User: Phenylalanine is the signature residue of this site on the nucleoid-associated protein CH6_2945, from the Bacteroidota/Chlorobiota group, recurring along its helices and loops.

The target sequence is: MKIDLKEAMEMFQKMQAEFEKLKKESETKIFEGQSGAGMVIAKVNGNLEVVSLSISEQALSLGDKSLLEDLIIGAINQAIERAKEESSSLFQKFIGPFASSTGFNFNI

The starting minibinder, of 89 residues, is: PSIIERARAFKRYVDSVPEDLESLEEALEEMIEVYGDLFRELMEARAPSKEVLEFAEIVLETMEKILLKYLRWEERWRRSGGGGAPRRR

The two are predicted to dock like this:
């Protein structure tokens, strides 16, 4: 698909505006994972950094260190997976105006 | 080299693109192909949002470079007394 440079200028302005919106939204976005029906809840940000871990009194009362460790790992890994799923949609929103006009397509 | 490093290498290559319409149209088409492939690699690697946004910023910067060269070409053409549609050289 061939795109003329005048059309590209219009698309650039829309992409720039969308980028600023997505960047701002991404700075505060938090992804949650849980395990044990909510006994452990982990939260990560878009940089895959763990920002909080919540362990219920119920989880502590089990008295099983190995089980608690597994619950923590499971909650964190679920949060990370959700964060990674968001990344694929982010770029699609960014190039939406450009992709529709040029036929550029990420159906890979 | 990393996906980000390769994206920046193409951005630097654009500095060398001649400021004529044909060259700039070709650079835009090449940008679409090169950055499309790099984005596919980012998705296959399941890159985090920070890296995707860094890539997106490089895409915008590269596009801006091409468009600024186009604007300079268009201004030179207008000053040279071009009375018709812009030509590819």
């Amino acid at each position: 698909m061939k795109i003329d440079l005048k059309e590209a200028m219009e698309m650039f302005q829309k992409m720039q505006a969308e980028f600023e919106k997505l960047k701002k939204e991404s700075e505060t976005k938090i992804f949650e994972g849980q395990s044990g029906a909510g006994m452990v809840i982990a939260k990560v940000n878009g940089n895959l950094e763990v920002v909080s871990l919540s362990i219920s009194e119920q989880a502590l009362s089990l008295g099983d260190k190995s089980l608690l460790e597994d619950l923590i790992i499971g909650a964190i890994n679920q949060a990370i997976e959700r964060a990674k799923e968001e990344s694929s949609s982010l770029f699609q929103k960014f190039i939406g105006p450009f992709a529709s006009s040029t036929g550029f397509n990420f159906n890979i | 080299p990393s996906i980000i490093e390769r994206a920046r290498a193409f951005k630097r290559y654009v500095d060398s693109v001649p400021e004529d319409l044909e060259s700039l149209e070709e650079a835009l088409e090449e940008m679409i192909e090169v950055y499309g492939d790099l984005f596919r690699e980012l998705m296959e690697a399941r890159a985090p949002s920070k890296e995707v946004l860094e890539f997106a910023e490089i895409v915008l910067e590269t596009m801006e470079k091409i468009l600024l060269k186009y604007l300079r070409w268009e201004e030179r053409w207008r000053r040279s007394g071009g009375g018709g549609a812009p030509r590819r050289r």

How do they meet?

Reply: The binder's third helix lies along the target's Phe12, Phe19, Phe91 and Phe94. Its second helix reaches both ends of the target chain, and the loop between these helices passes the target's Ser87. All structures and binding effects here are computed, and none has been tested by experiment. Each candidate is compared with the parent sequence, the best design up to that point.

User: What does V52F do?

Reply: V52F is expected to leave binding about the same. In the binder's third helix, valine and phenylalanine both touch the target's Phe91, so the ring finds no new partner. Elsewhere, binder Met43 gains target Gln92 while binder Val59 loses target Phe94. The parent sequence stays.

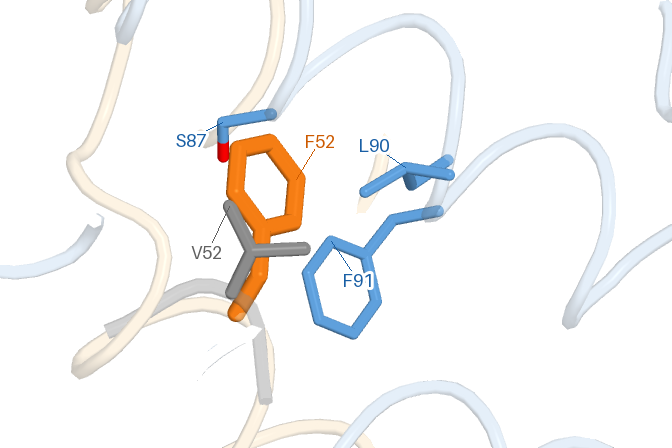
V52F beside target Ser87, Leu90 and Phe91, with the old side chain gray, the new one orange and target residues blue. In every panel, a dashed line is a polar contact in that particular model; the text goes by what most predictions agree on, which may be fewer bonds.

User: And I32F+A56M?

Reply: This candidate is expected to be a stronger binder, and it becomes the parent sequence. Phe32, in the binder's second helix, keeps isoleucine's contacts with target Phe98 and Phe104. Met56, in the third, keeps alanine's with target Phe19, Phe91 and Phe94. Larger nonpolar side chains plausibly fill these aromatic surroundings more completely, though neither edit can be credited alone.

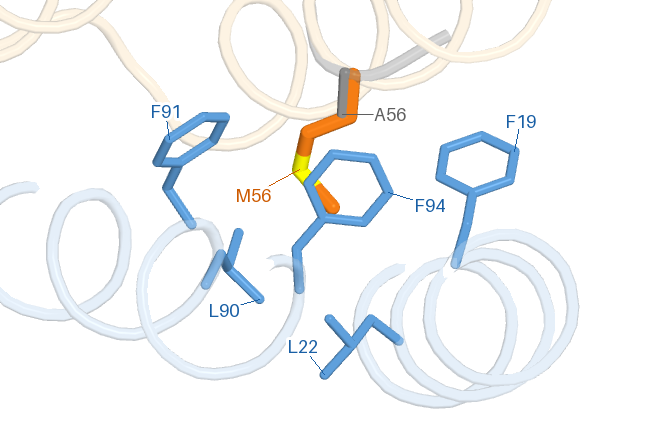
A56M among target Phe19, Leu22, Leu90, Phe91 and Phe94.

User: How does L53K+E57L+R88Q fare?

Reply: A much weaker binder is expected, so the edits are dropped. In the third helix, Leu53 lies against target Phe19, Lys23 and Leu90, whereas lysine leaves them to hydrogen-bond with target Ser26. Binder position 57 touches Phe19 either way, and position 88, in the tail, makes no lasting contact. Trading nonpolar contact for a charge at 53 is a likely cost, but it is not isolated.

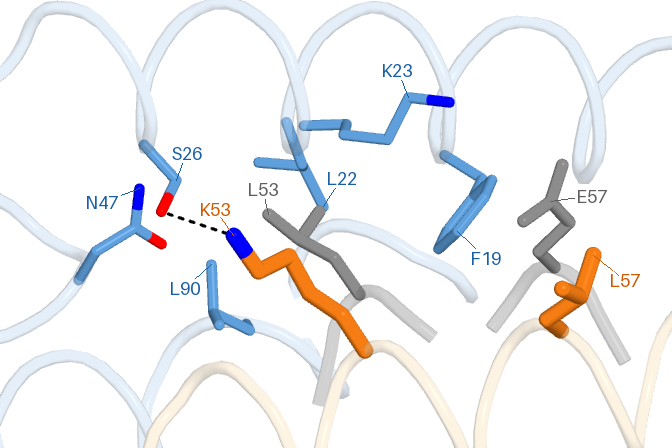
L53K and E57L with target Phe19, Leu22, Lys23, Ser26, Asn47 and Leu90.

User: What about L60Y?

Reply: L60Y is expected to give a far weaker binder and is set aside. Leu60, midway along the binder's third helix, nestles among target Phe12, Met15, Gln16, Phe19 and Phe94. Tyrosine retains only Phe12 and Gln16, and binder Leu53 and Met63 also lose contacts. The long, rigid ring probably cannot fit where leucine does and disturbs its neighbors.

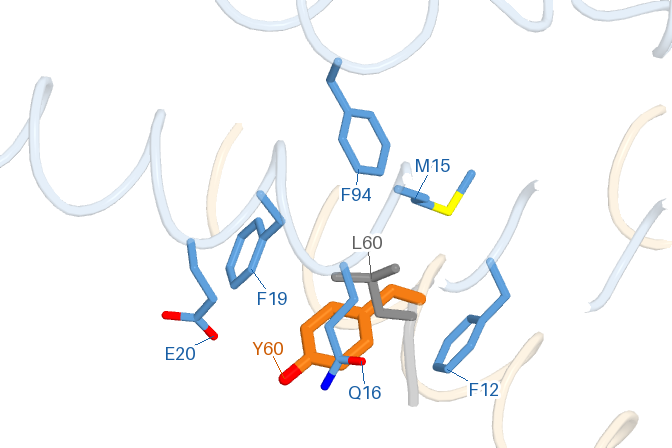
L60Y with target Phe12, Met15, Gln16, Phe19, Glu20 and Phe94.

User: What happens with F32I+M56A+A85R?

Reply: The candidate is expected to be a weaker binder, and the parent sequence stands. It restores the starting residues at 32 and 56, which keep the same partners, with Ile32 adding target Ile3. Arg85, in the binder's tail, only grazes target Asp4. This fits the idea that bulk at 32, 56 or both is useful, although the arginine could contribute.

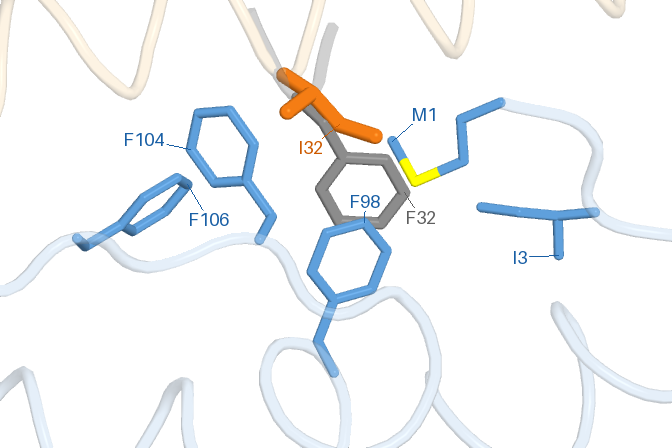
F32I near target Met1, Ile3, Phe98, Phe104 and Phe106.

User: And P1M+F39G+R88S?

Reply: No real change in binding is expected, and the edits are not kept. Binder positions 1 and 88 stay clear of the target. Glycine at 39, in the second helix, gives up nearly all of phenylalanine's contact with target Phe91 and Ile108. Binder Met43 picks up both, which may compensate.

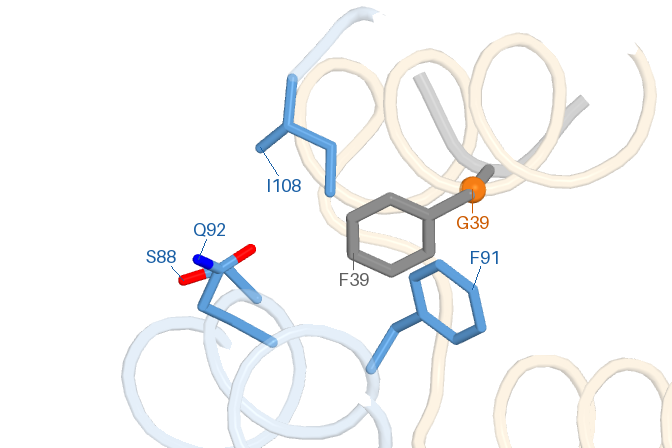
F39G near target Ser88, Phe91, Gln92 and Ile108.

User: What does L60Y+R88V give?

Reply: It is expected to be a much weaker binder and is dropped. Tyr60 touches target Phe12, Gln16 and Phe19 but loses Met15 and Phe94, while binder position 88 remains uninvolved. Since L60Y alone has a similar predicted effect, the tyrosine is the probable cause.

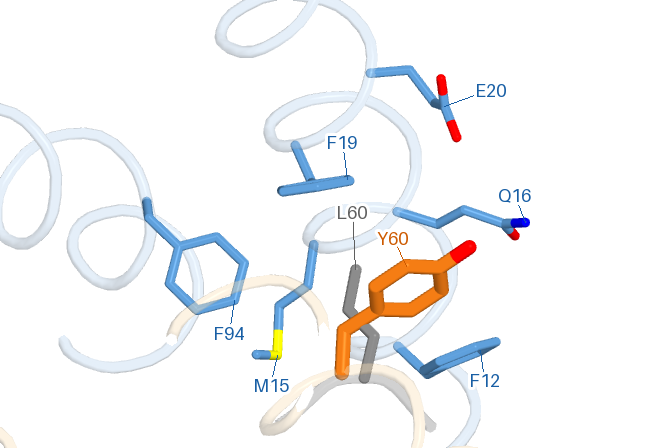
L60Y amid target Phe12, Met15, Gln16, Phe19, Glu20 and Phe94.

User: How about K50S?

Reply: K50S is expected to bind about as well as the parent sequence, which stays. Near the start of the binder's third helix, lysine rests against target Asn47, and serine hydrogen-bonds to it instead. One modest contact seems to replace another.

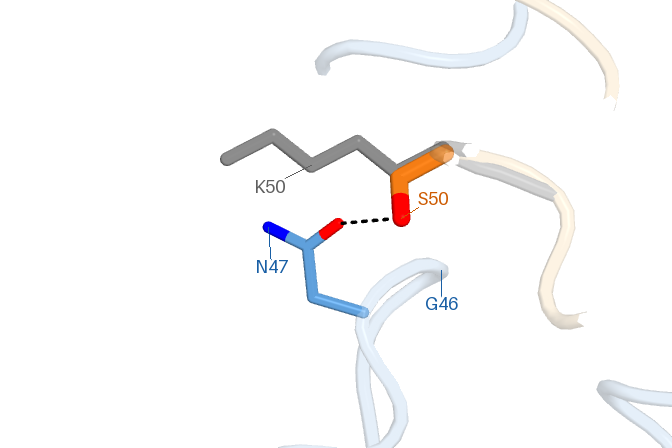
K50S beside target Gly46 and Asn47.

User: What is the effect of E25Q?

Reply: Predicted binding is essentially unchanged, so Glu25 remains. This residue of the second helix touches target Leu5, while glutamine hydrogen-bonds to the backbone of target Ile3 and Leu5. Such bonds near a chain end may gain little over bonds to water.

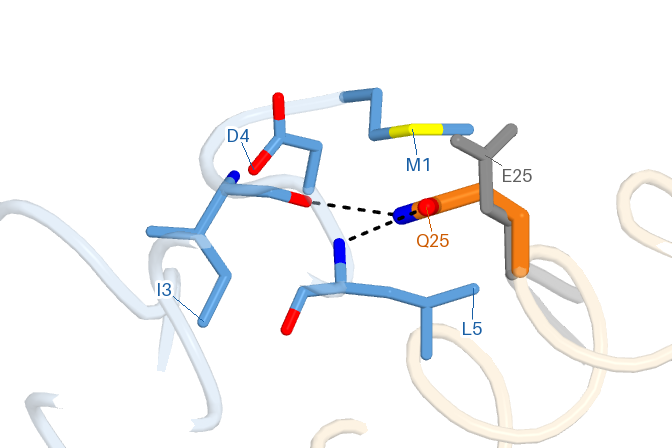
E25Q with target Met1, Ile3, Asp4 and Leu5.

User: And F32M+F39V+R88L?

Reply: A comparable binder is expected, and nothing is carried forward. Binder Met32 keeps target Phe104 but loses Phe98, and binder Val39 keeps target Phe91 but loses Ile108. Leu88 in the tail finds no partner. The second helix appears to tolerate some variety in its nonpolar side chains.

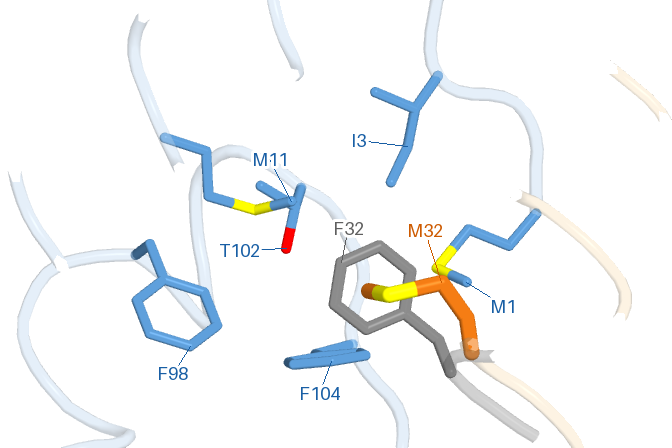
F32M with target Met1, Ile3, Met11, Phe98, Thr102 and Phe104.

User: What comes of F55H?

Reply: Binding is expected to stay level, and the parent sequence is retained. Phe55, in the binder's third helix, touches target Phe91, but the more polar histidine does not hold that contact here. Binder Met56 gains target Leu90. The ring contact at 55 looks dispensable.

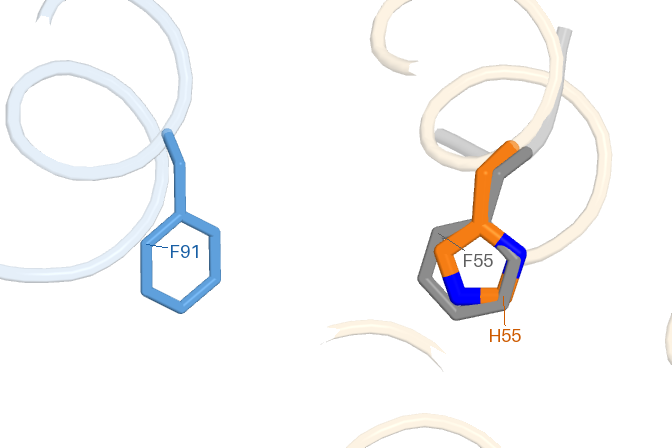
F55H beside target Phe91.

User: What about E29N?

Reply: This candidate is expected to be neither a stronger nor a weaker binder, and it is not adopted. Glu29, in the second helix, just brushes target Met1, and asparagine leans on target Lys2. Both sit at the rim, where a polar swap probably matters little.

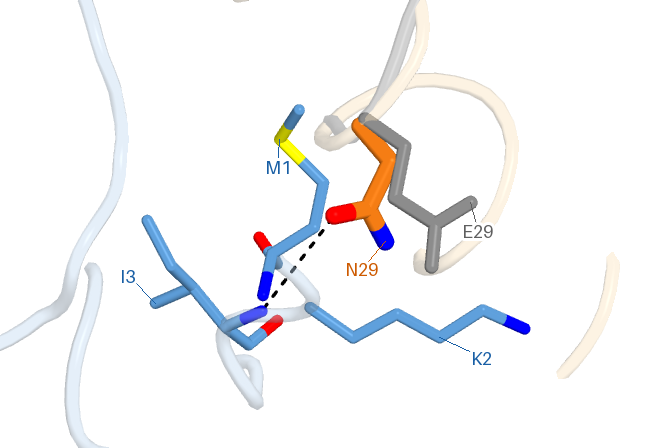
E29N near target Met1, Lys2 and Ile3.

User: How does V52N+E64Y do?

Reply: The pair is expected to make a weaker binder and is discarded. In this parent sequence, position 52 only skims target Ser87 and Leu90, as valine or asparagine. Binder position 64, further along the third helix, touches target Phe12 either way. The contacts do not explain the decline, though asparagine is polar and a poor helix former.

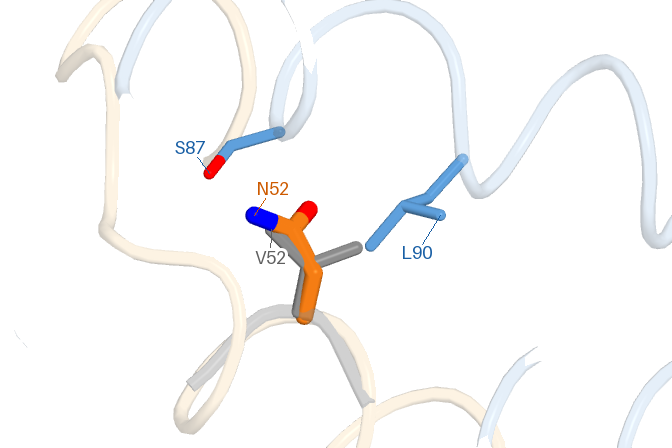
V52N beside target Ser87 and Leu90.

User: And L53I?

Reply: L53I is expected to be an equivalent binder, so leucine stays. Isoleucine preserves the contacts with target Phe19, Lys23 and Leu90 and adds Ser26. Either branched, nonpolar side chain seems to suit this patch.

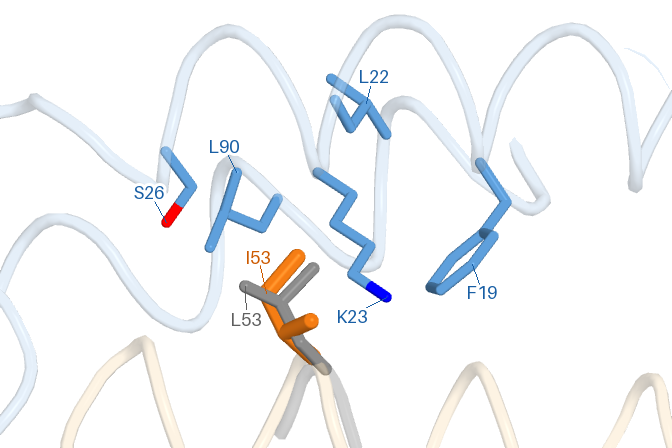
L53I among target Phe19, Leu22, Lys23, Ser26 and Leu90.

User: What does F39G+S49M+F55H do?

Reply: A stronger binder is expected, and this becomes the parent sequence. Ser49, at the start of the binder's third helix, hydrogen-bonds to target Gly46 and Ser87. Methionine keeps the backbone bond to Gly46 and extends among target Ser26, Phe31, Glu86 and Ser87. Binder Gly39 largely vacates target Phe91, which binder Met43 now reaches and His55 touches. F39G and F55H each appear in earlier candidates with little predicted effect, so filling this pocket is the likeliest explanation, although S49M is never tried alone.

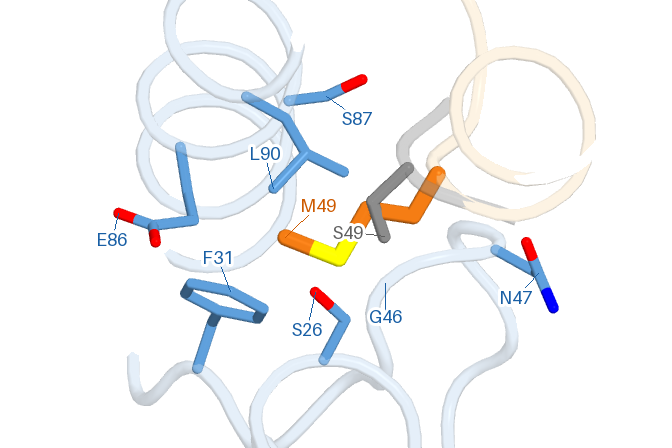
S49M with target Ser26, Phe31, Gly46, Asn47, Glu86, Ser87 and Leu90.

User: What about A47G?

Reply: With A47G, the design is expected to be a stronger binder, and the edit joins the parent sequence. Position 47, in the loop before the third helix, keeps its backbone hydrogen bond to target Ser87. Binder Pro48 now meets target Asn47, while binder Met49 gains a backbone bond to Asn47 and contact with target Leu90. Glycine's flexibility may let the loop settle more closely.

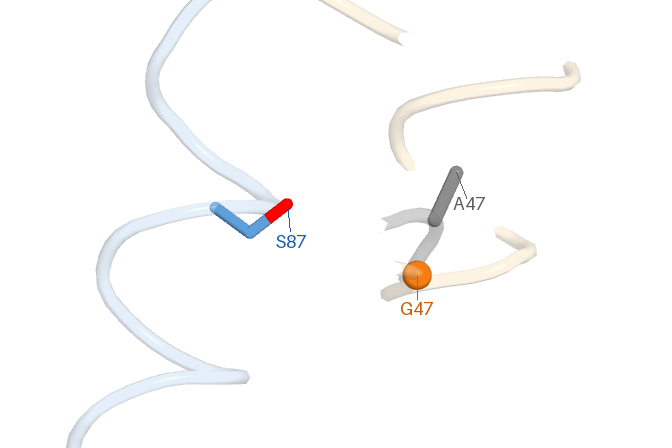
A47G beside target Ser87.

User: And P48M?

Reply: P48M is expected to yield a weaker binder, so proline stays in the loop. Methionine touches target Leu48 as well as Asn47, but binder Met49 loses its bond to Asn47 and its contact with target Leu90. Proline's rigidity probably helps position its neighbor, which would outweigh the added contact.

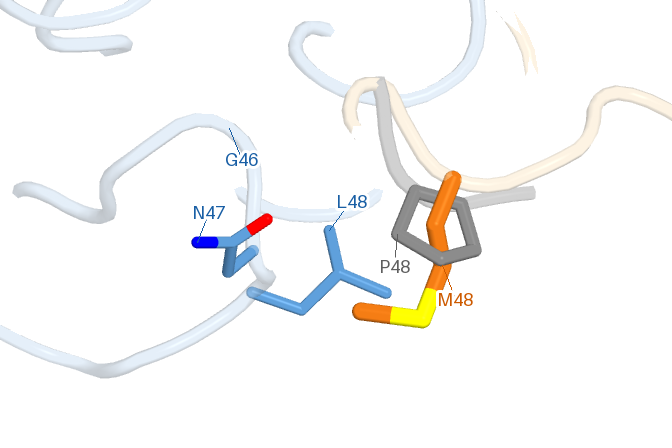
P48M near target Gly46, Asn47 and Leu48.

User: How does G39Y+M56N fare?

Reply: It is expected to be a far weaker binder and is not kept. Binder Tyr39 reaches target Phe91 and Ile108 and hydrogen-bonds to the backbone of target Ser88, while binder Met43 loses target Gln92 and Phe106. Binder Asn56 keeps target Phe19 and Phe94 but loses Leu90 and Phe91. A polar amide in this oily cluster is probably costly, though the tyrosine may share responsibility.

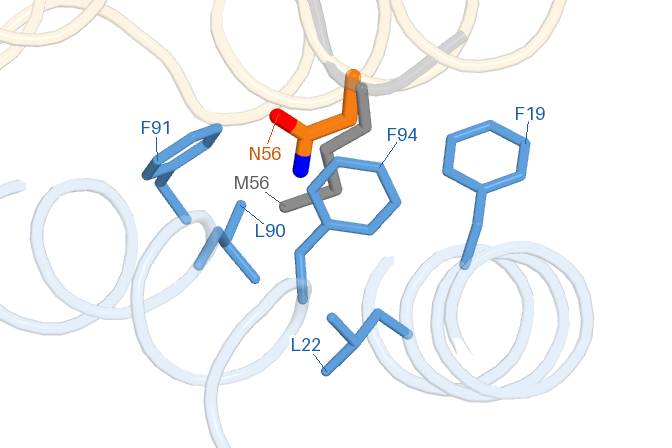
M56N among target Phe19, Leu22, Leu90, Phe91 and Phe94.

User: What does V52A do?

Reply: A much weaker binder is expected, and valine is retained. In this parent sequence, Val52 contacts target Leu90 and Phe91, whereas alanine reaches only Leu90. Contacts along the binder's second helix shift as well. The small side chain may leave a gap beside Phe91, which would fit phenylalanine being tolerated here earlier.

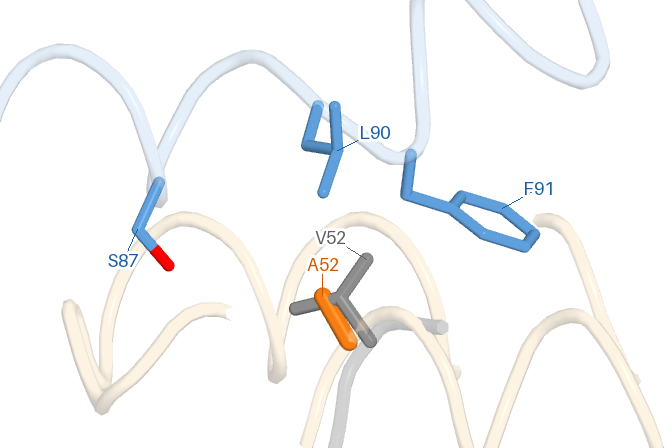
V52A with target Ser87, Leu90 and Phe91.

User: Which design comes out best overall?

Reply: The best carries I32F+F39G+A47G+S49M+F55H+A56M. It is expected to be a much stronger binder than the starting design, and its interface is modeled with confidence.

Its sequence is: PSIIERARAFKRYVDSVPEDLESLEEALEEMFEVYGDLGRELMEARGPMKEVLEHMEIVLETMEKILLKYLRWEERWRRSGGGGAPRRR

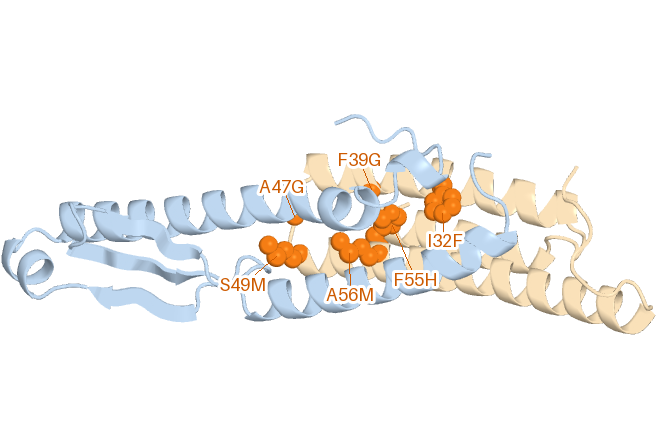
The whole final complex, with the target pale blue, the binder pale orange and side chains that differ from the start as orange spheres.

User: What does this target want from a binder?

Reply: The predictions favor a helix of well-fitted nonpolar side chains along the target's phenylalanines. On the binder, that means leucine at 60 among target Phe12, Met15, Phe19 and Phe94, leucine or isoleucine at 53, and a nonpolar residue larger than alanine at 52, beside target Leu90 and Phe91. Methionine at 56 and phenylalanine at 32 are favored as a pair. Binder Met63, Leu67 and Tyr70 continue the interface along the target's first helix, though no edit probes them.

At the other end, the predictions favor binder Gly47 and Pro48 leading into Met49, which probably helps by reaching target Phe31 while the backbone bonds to target Gly46, Asn47 and Ser87. Binder positions 25, 29, 39, 50 and 55 tolerate change, and the tail offers little contact.

The clearest things to avoid are tyrosine at 60, alanine at 52 and methionine in place of Pro48. Polar or charged residues at 52, 53 and 56 also look unfavorable, though that evidence comes from combined edits.